# Antibody substitutions against a winged helix-turn-helix protein

Target, the winged helix-turn-helix domain-containing protein from Francisella: MKVSKECKNQKVFEHLNSGMTLTPAEAYREYGTMRLGAIVYDLKQKGYRIENTNPRGKYAVYKMVKFTK

Starting antibody, heavy and light variable domains, each numbered sequentially from its own first residue: VH: EVQLVQSGAEVKKPGESLRISCKGSGYSSTGSVISWVRQMPGKGLEWMGRILLRTSRTNYSPSFQGHVTLSADKSISTAYLQWSSLKASDTAIYYCARSSSDVPGAFDSWGQGTLVTVSS VL: DIQMTQSPSSLSASVGDRVTITCRASQSIISMLNWYQQKPGKAPKLLIYAATKLQSGVPSRFSGRLSGTDFTLTISSLQPEDFATYYCQQDWSDTITFGQGTKVEIK

A model of the two together, with the target as the first chain:
Amino acid sequence: MKVSKECKNQKVFEHLNSGMTLTPAEAYREYGTMRLGAIVYDLKQKGYRIENTNPRGKYAVYKMVKFTK
Amino acid sequence: EVQLVQSGAEVKKPGESLRISCKGSGYSSTGSVISWVRQMPGKGLEWMGRILLRTSRTNYSPSFQGHVTLSADKSISTAYLQWSSLKASDTAIYYCARSSSDVPGAFDSWGQGTLVTVSS
Amino acid sequence: DIQMTQSPSSLSASVGDRVTITCRASQSIISMLNWYQQKPGKAPKLLIYAATKLQSGVPSRFSGRLSGTDFTLTISSLQPEDFATYYCQQDWSDTITFGQGTKVEIK
């Protein structure tokens, strides 16, 4: 099955929205996208809060957060 | 009303396989995550892993990776916890617990628990 | 893995006492901490989520606070039905972890 750009973006969204973390390598391996950072940026522009839980590491580990102070 | 109903208690011998189930009702499988939590006799809660029902994507605690398998059948809203070879140290109560995309990672619904006894 | 250290391991208190249970995270988890109550022979019950938010149906005598990596659960006036073991749980990292539990006994 050919996976469109929107289909890949939707799968990344569903993954993050469930509370599971996601790395760029996982996004490529599992969903076929090399654009996780861009997807995260676009989601943030839509109002989602997504944090990097590994800010000092070699790769980002993104997590969607539903609550803030 | 969200309900999680687990399969009944099991008495097994070391080396036997086992699959226990957690059937949910009252919620959409979209965005629902089922976690499995072990409680050994007289001990605290231990998170074993979770499965996203819509996709069957799993995430295991390092302590349980390779020892158990999580799976799901979203058509009947059921999650499974499976051992290929039980050990006596697997004697415990096993809970399933749900979180939703509204409050990810918070277990707002729990099954009644399944007692698994493994003795020679 | 993120370690969650609860204190005390157990306590005895009288009905009407103010009880405070502490949970410390081994690293920042922002507010990604939940509290559960478990009575003997029963499944855990969610009390507090996101460190401070009261779950629906939970009495208002329960509250949660945080300061840095220190989290507290407070029962403002202990009731007989509050005899239970309490657990904190973080959901910040990929590996979810629980604290070891605090057993609250009524004198």
């Amino acid at each position: 099955m050919k996976v469109s750009k929107e289909c890949k973006n939707q799968k990344v969204f569903e993954h993050l929205n469930s509370g599971m973390t996601l790395t760029p390598a996982e996004a490529y391996r599992e969903y076929g996208t090399m654009r996780l950072g861009a997807i995260v940026y676009d989601l943030k522009q839509k109002g989602y809060r997504i944090e990097n839980t590994n800010p000092r590491g070699k790769y980002a580990v993104y997590k969607m957060v539903k609550f803030t102070k | 009303e969200v309900q999680l109903v687990q399969s009944g208690a099991e008495v097994k011998k070391p080396g036997e396989s086992l699959r226990i189930s957690c059937k949910g009702s009252g919620y959409s499988s979209t965005g629902s995550v089922i976690s499995w939590v072990r409680q050994m006799p007289g001990k605290g809660l231990e998170w074993m892993g979770r499965i996203l029902l819509r996709t069957s994507r799993t995430n295991y605690s390092p302590s349980f990776q390779g020892h158990v398998t999580l799976s799901a059948d979203k058509s009947i809203s059921t999650a499974y916890l499976q051992w290929s070879s039980l050990k006596a140290s697997d004697t415990a109560i096993y809970y399933c617990a749900r979180s939703s995309s509204d409050v990810p990672g918070a277990f707002d619904s729990w099954g009644q628990g399944t007692l698994v006894t493994v003795s020679s | 893995d993120i370690q969650m250290t609860q204190s005390p391991s157990s306590l005895s208190a009288s009905v009407g006492d103010r009880v405070t249970i502490t949970c410390r995270a081994s690293q920042s988890i922002i507010s990604m901490l939940n509290w559960y109550q478990q009575k003997p022979g029963k499944a855990p019950k969610l009390l507090i989520y996101a460190a401070t938010k009261l779950q629906s149906g939970v009495p208002s005598r329960f509250s949660g606070r945080l300061s840095g990596t220190d989290f507290t659960l407070t029962i403002s006036s202990l009731q007989p039905e509050d005899f239970a073991t309490y657990y904190c749980q973080q959901d910040w990292s990929d590996t979810i972890t629980f604290g070891q539990g605090t057993k609250v006994e009524i004198k």

Every structure and every verdict on binding here comes from computation; none has been measured in the laboratory.

## Heavy L52K and S101P with light M32L and K53T

Is the variant carrying heavy L52K, heavy S101P, light M32L and light K53T predicted to outperform the working design, here the starting antibody?

No, it is predicted to underperform by a wide margin, and the working design stays as it is. Heavy Leu52, in CDR-H2, packs against target Ser18, while heavy Ser101, in CDR-H3, touches target Asn17 and makes a backbone hydrogen bond to target Lys66. In the light chain, Met32 (CDR-L1) only grazes target Lys63 and Val65, and Lys53 (CDR-L2) lies against target Phe67. With all four replaced, the model finds no reliable placement for the antibody. Putting a charged lysine in place of greasy heavy Leu52 may contribute, but the round cannot separate the four substitutions.

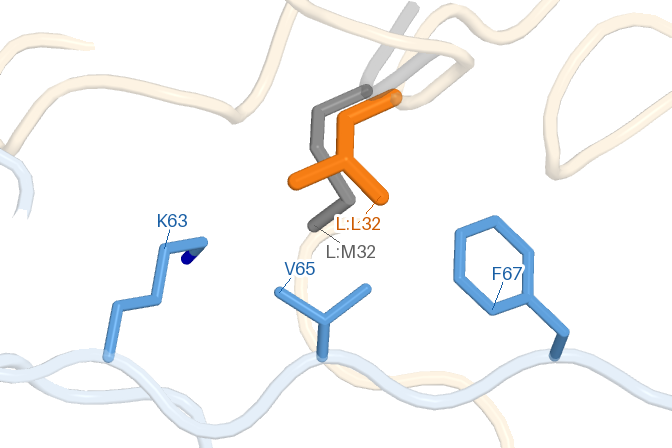
Light M32L, with the old side chain in gray, the new one in orange and target residues Lys63, Val65 and Phe67 in blue. Dashes in these pictures mark polar contacts in a single prediction; the text goes by what most predictions agree on, which may be fewer bonds.

## Heavy P104Y

Would one anticipate the heavy P104Y variant to bind the target less well than the working design?

Yes, much weaker binding is predicted, so proline stays. Heavy Pro104, in CDR-H3, nestles against target Ser18, Gly19 and Lys66. With tyrosine there, the predicted complex no longer settles into a trustworthy arrangement. Tyrosine is far larger than proline, so crowding is a plausible cause, though without a dependable pose it remains an inference.

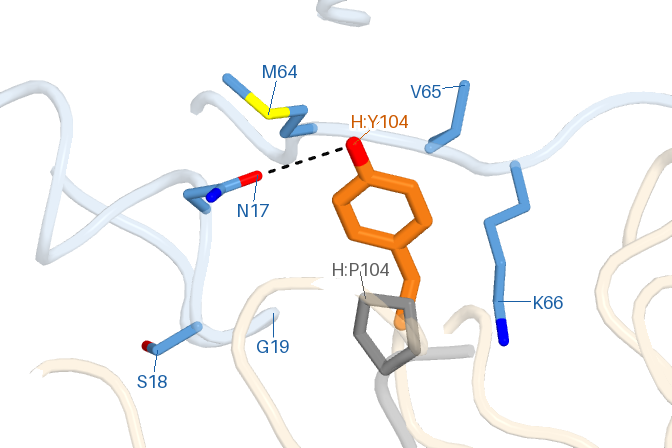
Heavy P104Y, shown with target residues Asn17, Ser18, Gly19, Met64, Val65 and Lys66.

## Heavy R57L

I would like to ask, if you don't mind, whether heavy R57L is predicted to be bad news for binding.

It is neither good nor bad: the two are predicted to perform alike, and the working design keeps arginine. Heavy Arg57, in CDR-H2, packs on target His15, Met20 and Glu30, with a hydrogen bond to His15 and a salt bridge to Glu30. Leucine keeps the packing but gives up both polar links. Nearby, heavy Val33 and Leu52 pick up target Met20, and Leu52 trades Ser18 for His15. These new nonpolar contacts may offset the lost charge pairing.

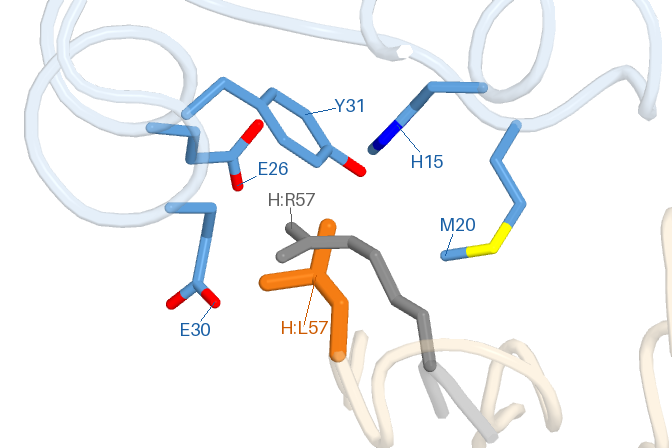
Heavy R57L, shown with target residues His15, Met20, Glu26, Glu30 and Tyr31.

## Heavy R57H

Is the heavy R57H variant predicted to outperform the working design at binding?

Yes, it is predicted to bind better, and histidine at heavy 57 joins the working design. It still packs on target His15, Met20 and Glu30, now also reaches Glu26, and replaces the salt bridge to Glu30 with a hydrogen bond. Heavy Leu52 loses its contact with target Ser18. Histidine is both aromatic and polar, which probably suits a patch where a methionine sits among acidic residues.

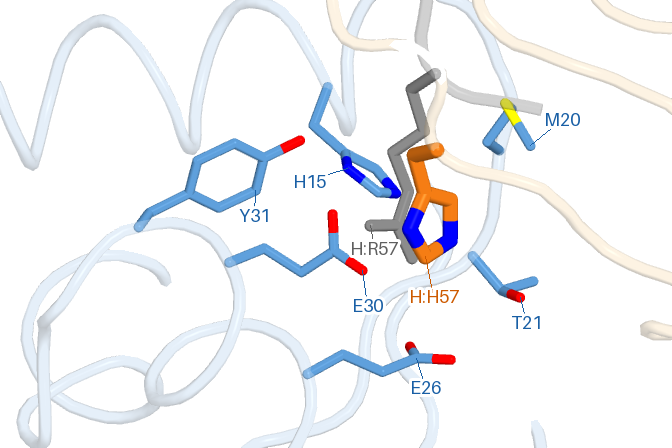
Heavy R57H, shown with target residues His15, Met20, Thr21, Glu26, Glu30 and Tyr31.

## Heavy H57K

Would one anticipate the heavy H57K variant to bind less well than the working design?

Yes, weaker binding is predicted, and histidine stays. Heavy Lys57 forms a salt bridge with target Glu26, but it packs only on target His15, losing Met20 and the hydrogen bond to Glu30. At this position, one charge pair apparently does not repay the loss of broader contact.

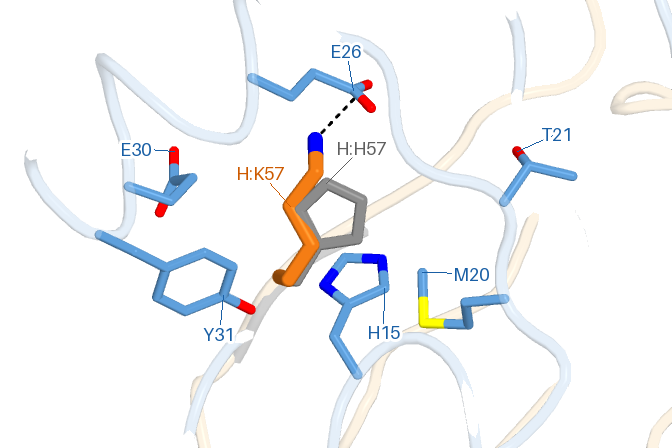
Heavy H57K, shown with target residues His15, Met20, Thr21, Glu26, Glu30 and Tyr31.

## Heavy S101I

I wonder, if you don't mind my asking, whether heavy S101I is predicted to harm binding.

It neither harms nor helps: comparable binding is predicted, and serine stays for now. Heavy Ile101 keeps its predecessor's packing on target Asn17 and its backbone hydrogen bond to target Lys66, while neighboring heavy Pro104 loses target Ser18. The preserved contacts fit the even result.

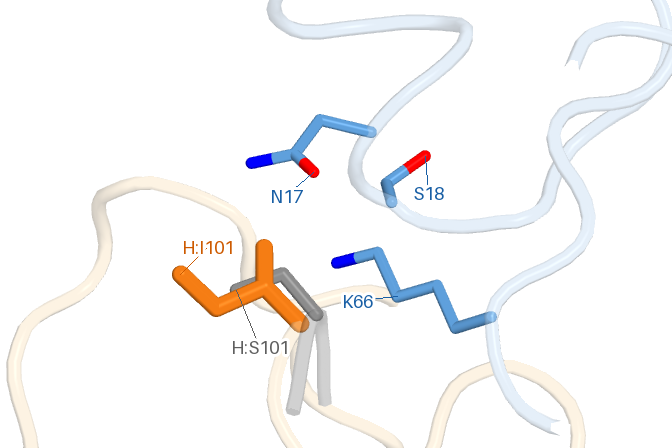
Heavy S101I, shown with target residues Asn17, Ser18 and Lys66.

## Heavy R50S

Is the heavy R50S variant predicted to outperform the working design?

No, it is predicted to fall far behind, and arginine stays. Heavy Arg50, in CDR-H2, packs on target Met20, in a loop. With serine, the model offers no dependable pose. Serine is much shorter, so it probably cannot supply the same contact with the methionine.

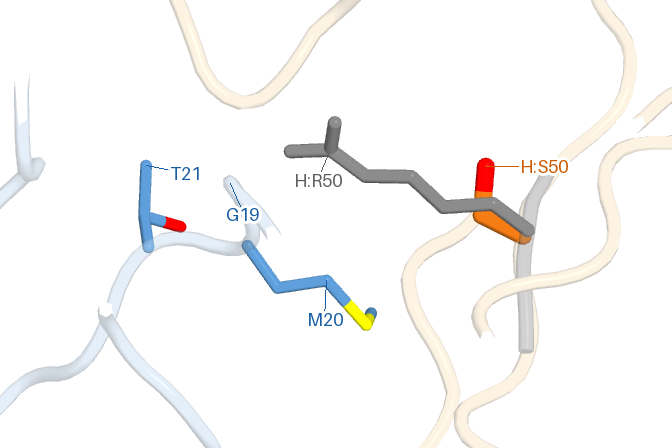
Heavy R50S, laid onto the earlier design's pose, with target residues Gly19, Met20 and Thr21.

## Heavy N59A

Would one anticipate the heavy N59A variant to bind less well than the working design?

Yes, much weaker binding is predicted, so asparagine remains. Heavy Asn59, in CDR-H2, only brushes target Met20, and alanine does the same. The visible losses lie elsewhere: heavy His57 gives up its hydrogen bond to target Glu30, and heavy Pro104 its contact with Ser18. Those losses are consistent with a decline, but do not fully explain its size.

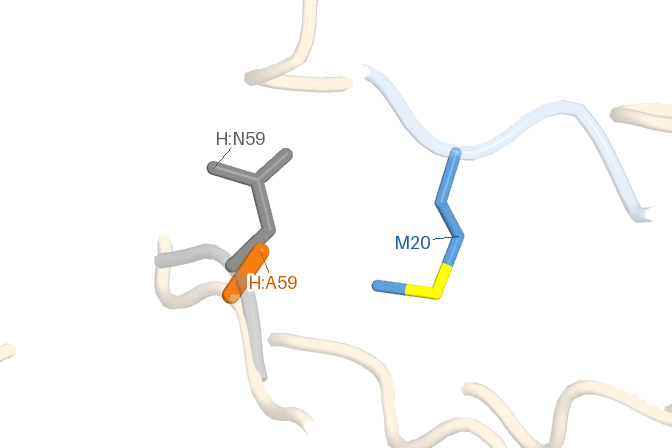
Heavy N59A, shown with target residue Met20.

## Heavy N59Y

May I ask whether heavy N59Y is predicted to be bad news for binding?

Yes, it is very bad news by prediction, and asparagine stays again. Here the larger, aromatic side chain leaves the model without a credible pose. Since smaller alanine also fares badly, size in one direction cannot be the whole story, and asparagine's faint contact with target Met20 does not reveal why it is preferred.

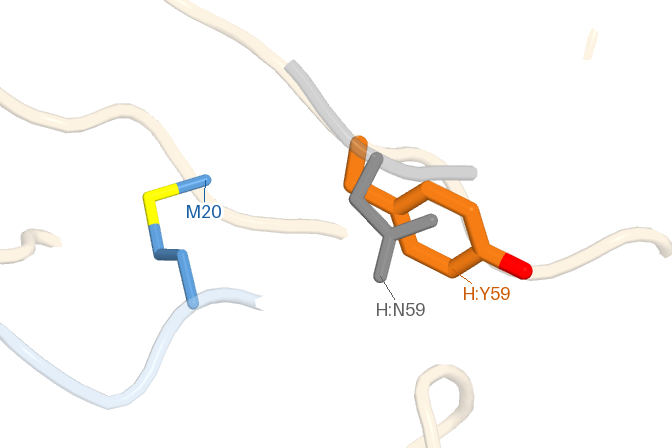
Heavy N59Y, shown with target residue Met20.

## Heavy R50N

Is the heavy R50N variant predicted to outperform the working design?

No, it is predicted to do far worse, and arginine is kept. The contact at stake is again the packing of heavy Arg50 on target Met20, and again no reliable arrangement emerges. Asparagine, like serine, is shorter than arginine, which suggests that reach matters here.

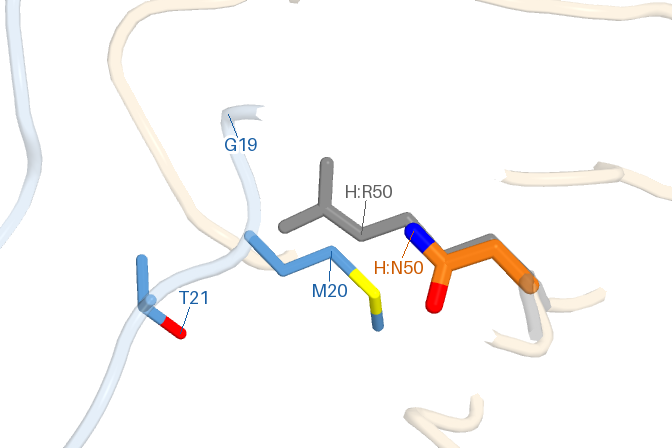
Heavy R50N, laid onto the earlier design's pose, with target residues Gly19, Met20 and Thr21.

## Heavy I51R, R54S and S101I with light S31M

Would one anticipate the variant combining heavy I51R, heavy R54S, heavy S101I and light S31M to bind less well than the working design?

No; better binding is predicted, and all four substitutions enter the working design. Heavy residue 51, in CDR-H2, has no steady target contact before or after. Heavy Arg54, also in CDR-H2, packs on and forms a salt bridge with target Glu14; Ser54 hydrogen-bonds to Glu14 instead and adds a backbone hydrogen bond to target Lys11. Heavy Ile101 keeps the contacts of Ser101. In CDR-L1, light Ser31 merely grazes target Phe67, whereas Met31 packs on Phe67 and Thr68. Heavy Leu52 gains target Ser18, while heavy Pro104 exchanges Ser18 for Phe67. The added nonpolar contact from Met31 may help, but credit cannot be assigned within the group.

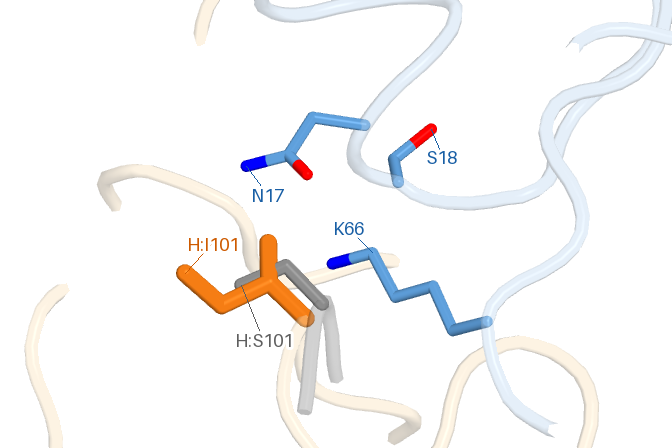
Heavy S101I, shown with target residues Asn17, Ser18 and Lys66.

## Heavy R51I, H57R and I101F with light D94E

I would like to ask whether heavy R51I, heavy H57R, heavy I101F and light D94E, taken together, are predicted to be bad news for binding.

Yes, they are predicted to be very bad news, and none is carried forward. Heavy residue 51 still lacks a steady contact. Heavy Arg57 gains a salt bridge to target Glu26 but loses Met20 and lies near the like-charged target Arg29. Heavy Phe101 keeps the backbone hydrogen bond to target Lys66 but loses Asn17. Light Asp94, in CDR-L3, hydrogen-bonds to target Thr21; Glu94 only packs there. Heavy Ser54 loses its links to target Lys11 and Glu14, and heavy Thr55 its hydrogen bond to Tyr31. New contacts from heavy Leu52 to Met20, heavy Pro104 to Gly19 and light Tyr49 to Thr68 do not compensate. Lost polar contacts probably matter, but the culprit cannot be singled out.

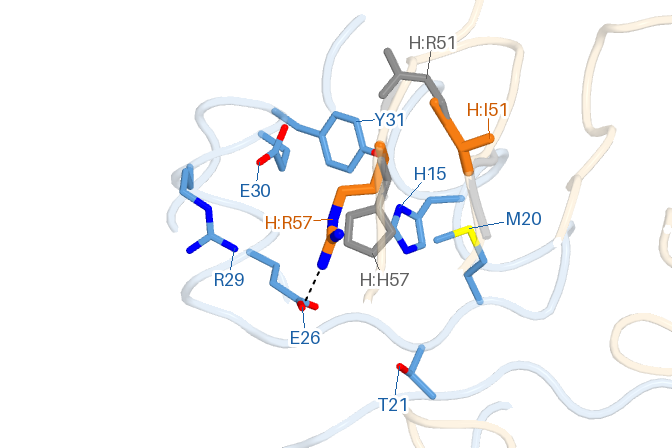
Heavy H57R and R51I, shown with target residues His15, Met20, Thr21, Glu26, Arg29, Glu30 and Tyr31.

## Heavy T55M

Is the heavy T55M variant predicted to outperform the working design?

No, the two are predicted to perform alike, and threonine stays. Heavy Thr55, in CDR-H2, packs on target Lys11 and Tyr31 and hydrogen-bonds to Tyr31. Methionine keeps the packing and extends it to Glu14 and His15, but loses that hydrogen bond. Heavy Leu52 also loses Ser18, and heavy Ser54 its backbone bond to Lys11. Wider contact and lost polar links plausibly balance.

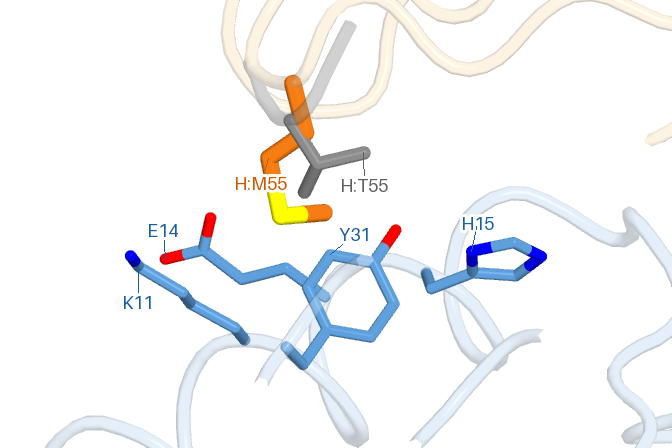
Heavy T55M, shown with target residues Lys11, Glu14, His15 and Tyr31.

## Light M32N

Would one anticipate the light M32N variant to bind less well than the working design?

No; better binding is predicted, and asparagine is adopted. Light Met32 grazes target Lys63 and Val65; Asn32 grazes only Lys63. Heavy Leu52 gains Met20, heavy Pro104 swaps Phe67 for Ser18, and light Met31 reaches Lys69. Against that, light Ile30 loses Val65 and light Asp91 its backbone hydrogen bond to Lys63. A polar side chain may suit the spot beside a charged lysine, but the mixed contacts do not settle the matter.

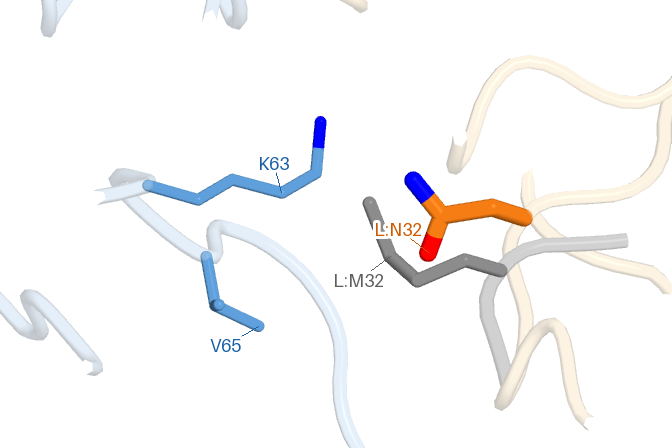
Light M32N, shown with target residues Lys63 and Val65.

## Heavy V33K, R50Y, L52H and D102A

Might I ask whether heavy V33K, R50Y, L52H and D102A together are predicted to be bad news for binding?

Yes, they are predicted to be very bad news, and the working design is unchanged. Heavy Val33 (CDR-H1) and Arg50 both pack on target Met20, and heavy Leu52 spans His15, Ser18 and Met20. Heavy Asp102, in CDR-H3, barely meets target Phe67. With all four changed, no trustworthy pose remains. Replacing nonpolar Val33 and Leu52 with polar residues beside Met20 is a likely handicap, though the effects cannot be separated.

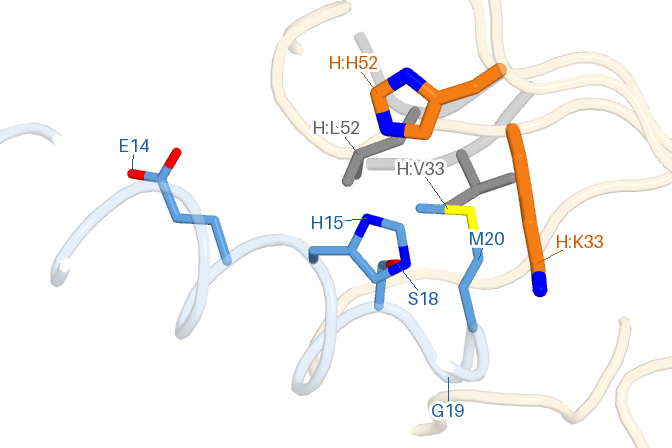
Heavy L52H and V33K, shown with target residues Glu14, His15, Ser18, Gly19 and Met20.

## The design that emerges

Which design stands as the overall best? It is the one reached with light M32N, which also carries heavy I51R, R54S, R57H and S101I and light S31M. It is predicted to bind far better than the starting antibody.

Final design, heavy then light variable domain: VH: EVQLVQSGAEVKKPGESLRISCKGSGYSSTGSVISWVRQMPGKGLEWMGRRLLSTSHTNYSPSFQGHVTLSADKSISTAYLQWSSLKASDTAIYYCARSSIDVPGAFDSWGQGTLVTVSS VL: DIQMTQSPSSLSASVGDRVTITCRASQSIIMNLNWYQQKPGKAPKLLIYAATKLQSGVPSRFSGRLSGTDFTLTISSLQPEDFATYYCQQDWSDTITFGQGTKVEIK

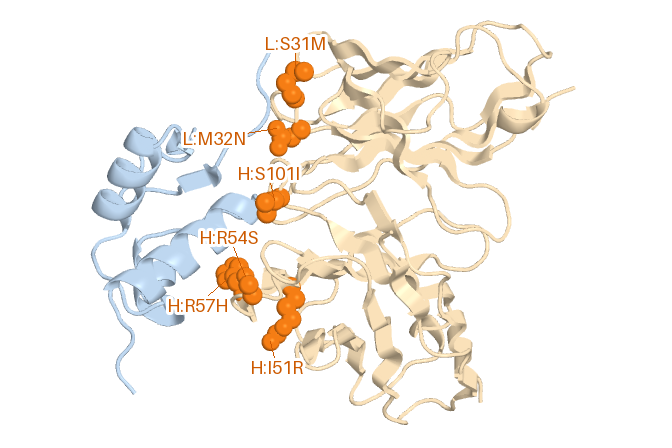
The whole final complex, with the target in pale blue, the antibody in pale orange and the side chains that differ from the start as orange spheres.

## What this target wants from a binder

Which positions carry the interface, and what do they need? The predictions favor a heavy chain that surrounds target Met20: Arg50 for reach, nonpolar Val33 and Leu52, and His57, which also meets His15 and Glu30. At 57, leucine only matches arginine and lysine trails histidine, so charge alone is a poor guide. Asn59 is best left alone, even though its contacts do not explain why.

Around the helices, small polar heavy Ser54 and Thr55 serve Glu14 and Tyr31, although methionine at 55 is predicted to do equally well. In CDR-H3, compact Pro104 is favored over tyrosine, while position 101 accepts serine or isoleucine.

What should the light chain offer? The final model places Met31 on target Thr68 and Lys69, with Tyr49, Ala50 and Lys53 around Phe67. It favors asparagine over methionine at 32, and Asp94 hydrogen-bonds to Thr21. The benefit of Met31 and the cost of changing Asp94 or Lys53 remain uncertain, because each was altered only alongside other residues.

What is best avoided? The predictions warn most clearly against short side chains at heavy 50, tyrosine at heavy 104, and either alanine or tyrosine at heavy 59. Polar replacements at heavy 33 and 52 look risky too, but that caution rests on combined substitutions.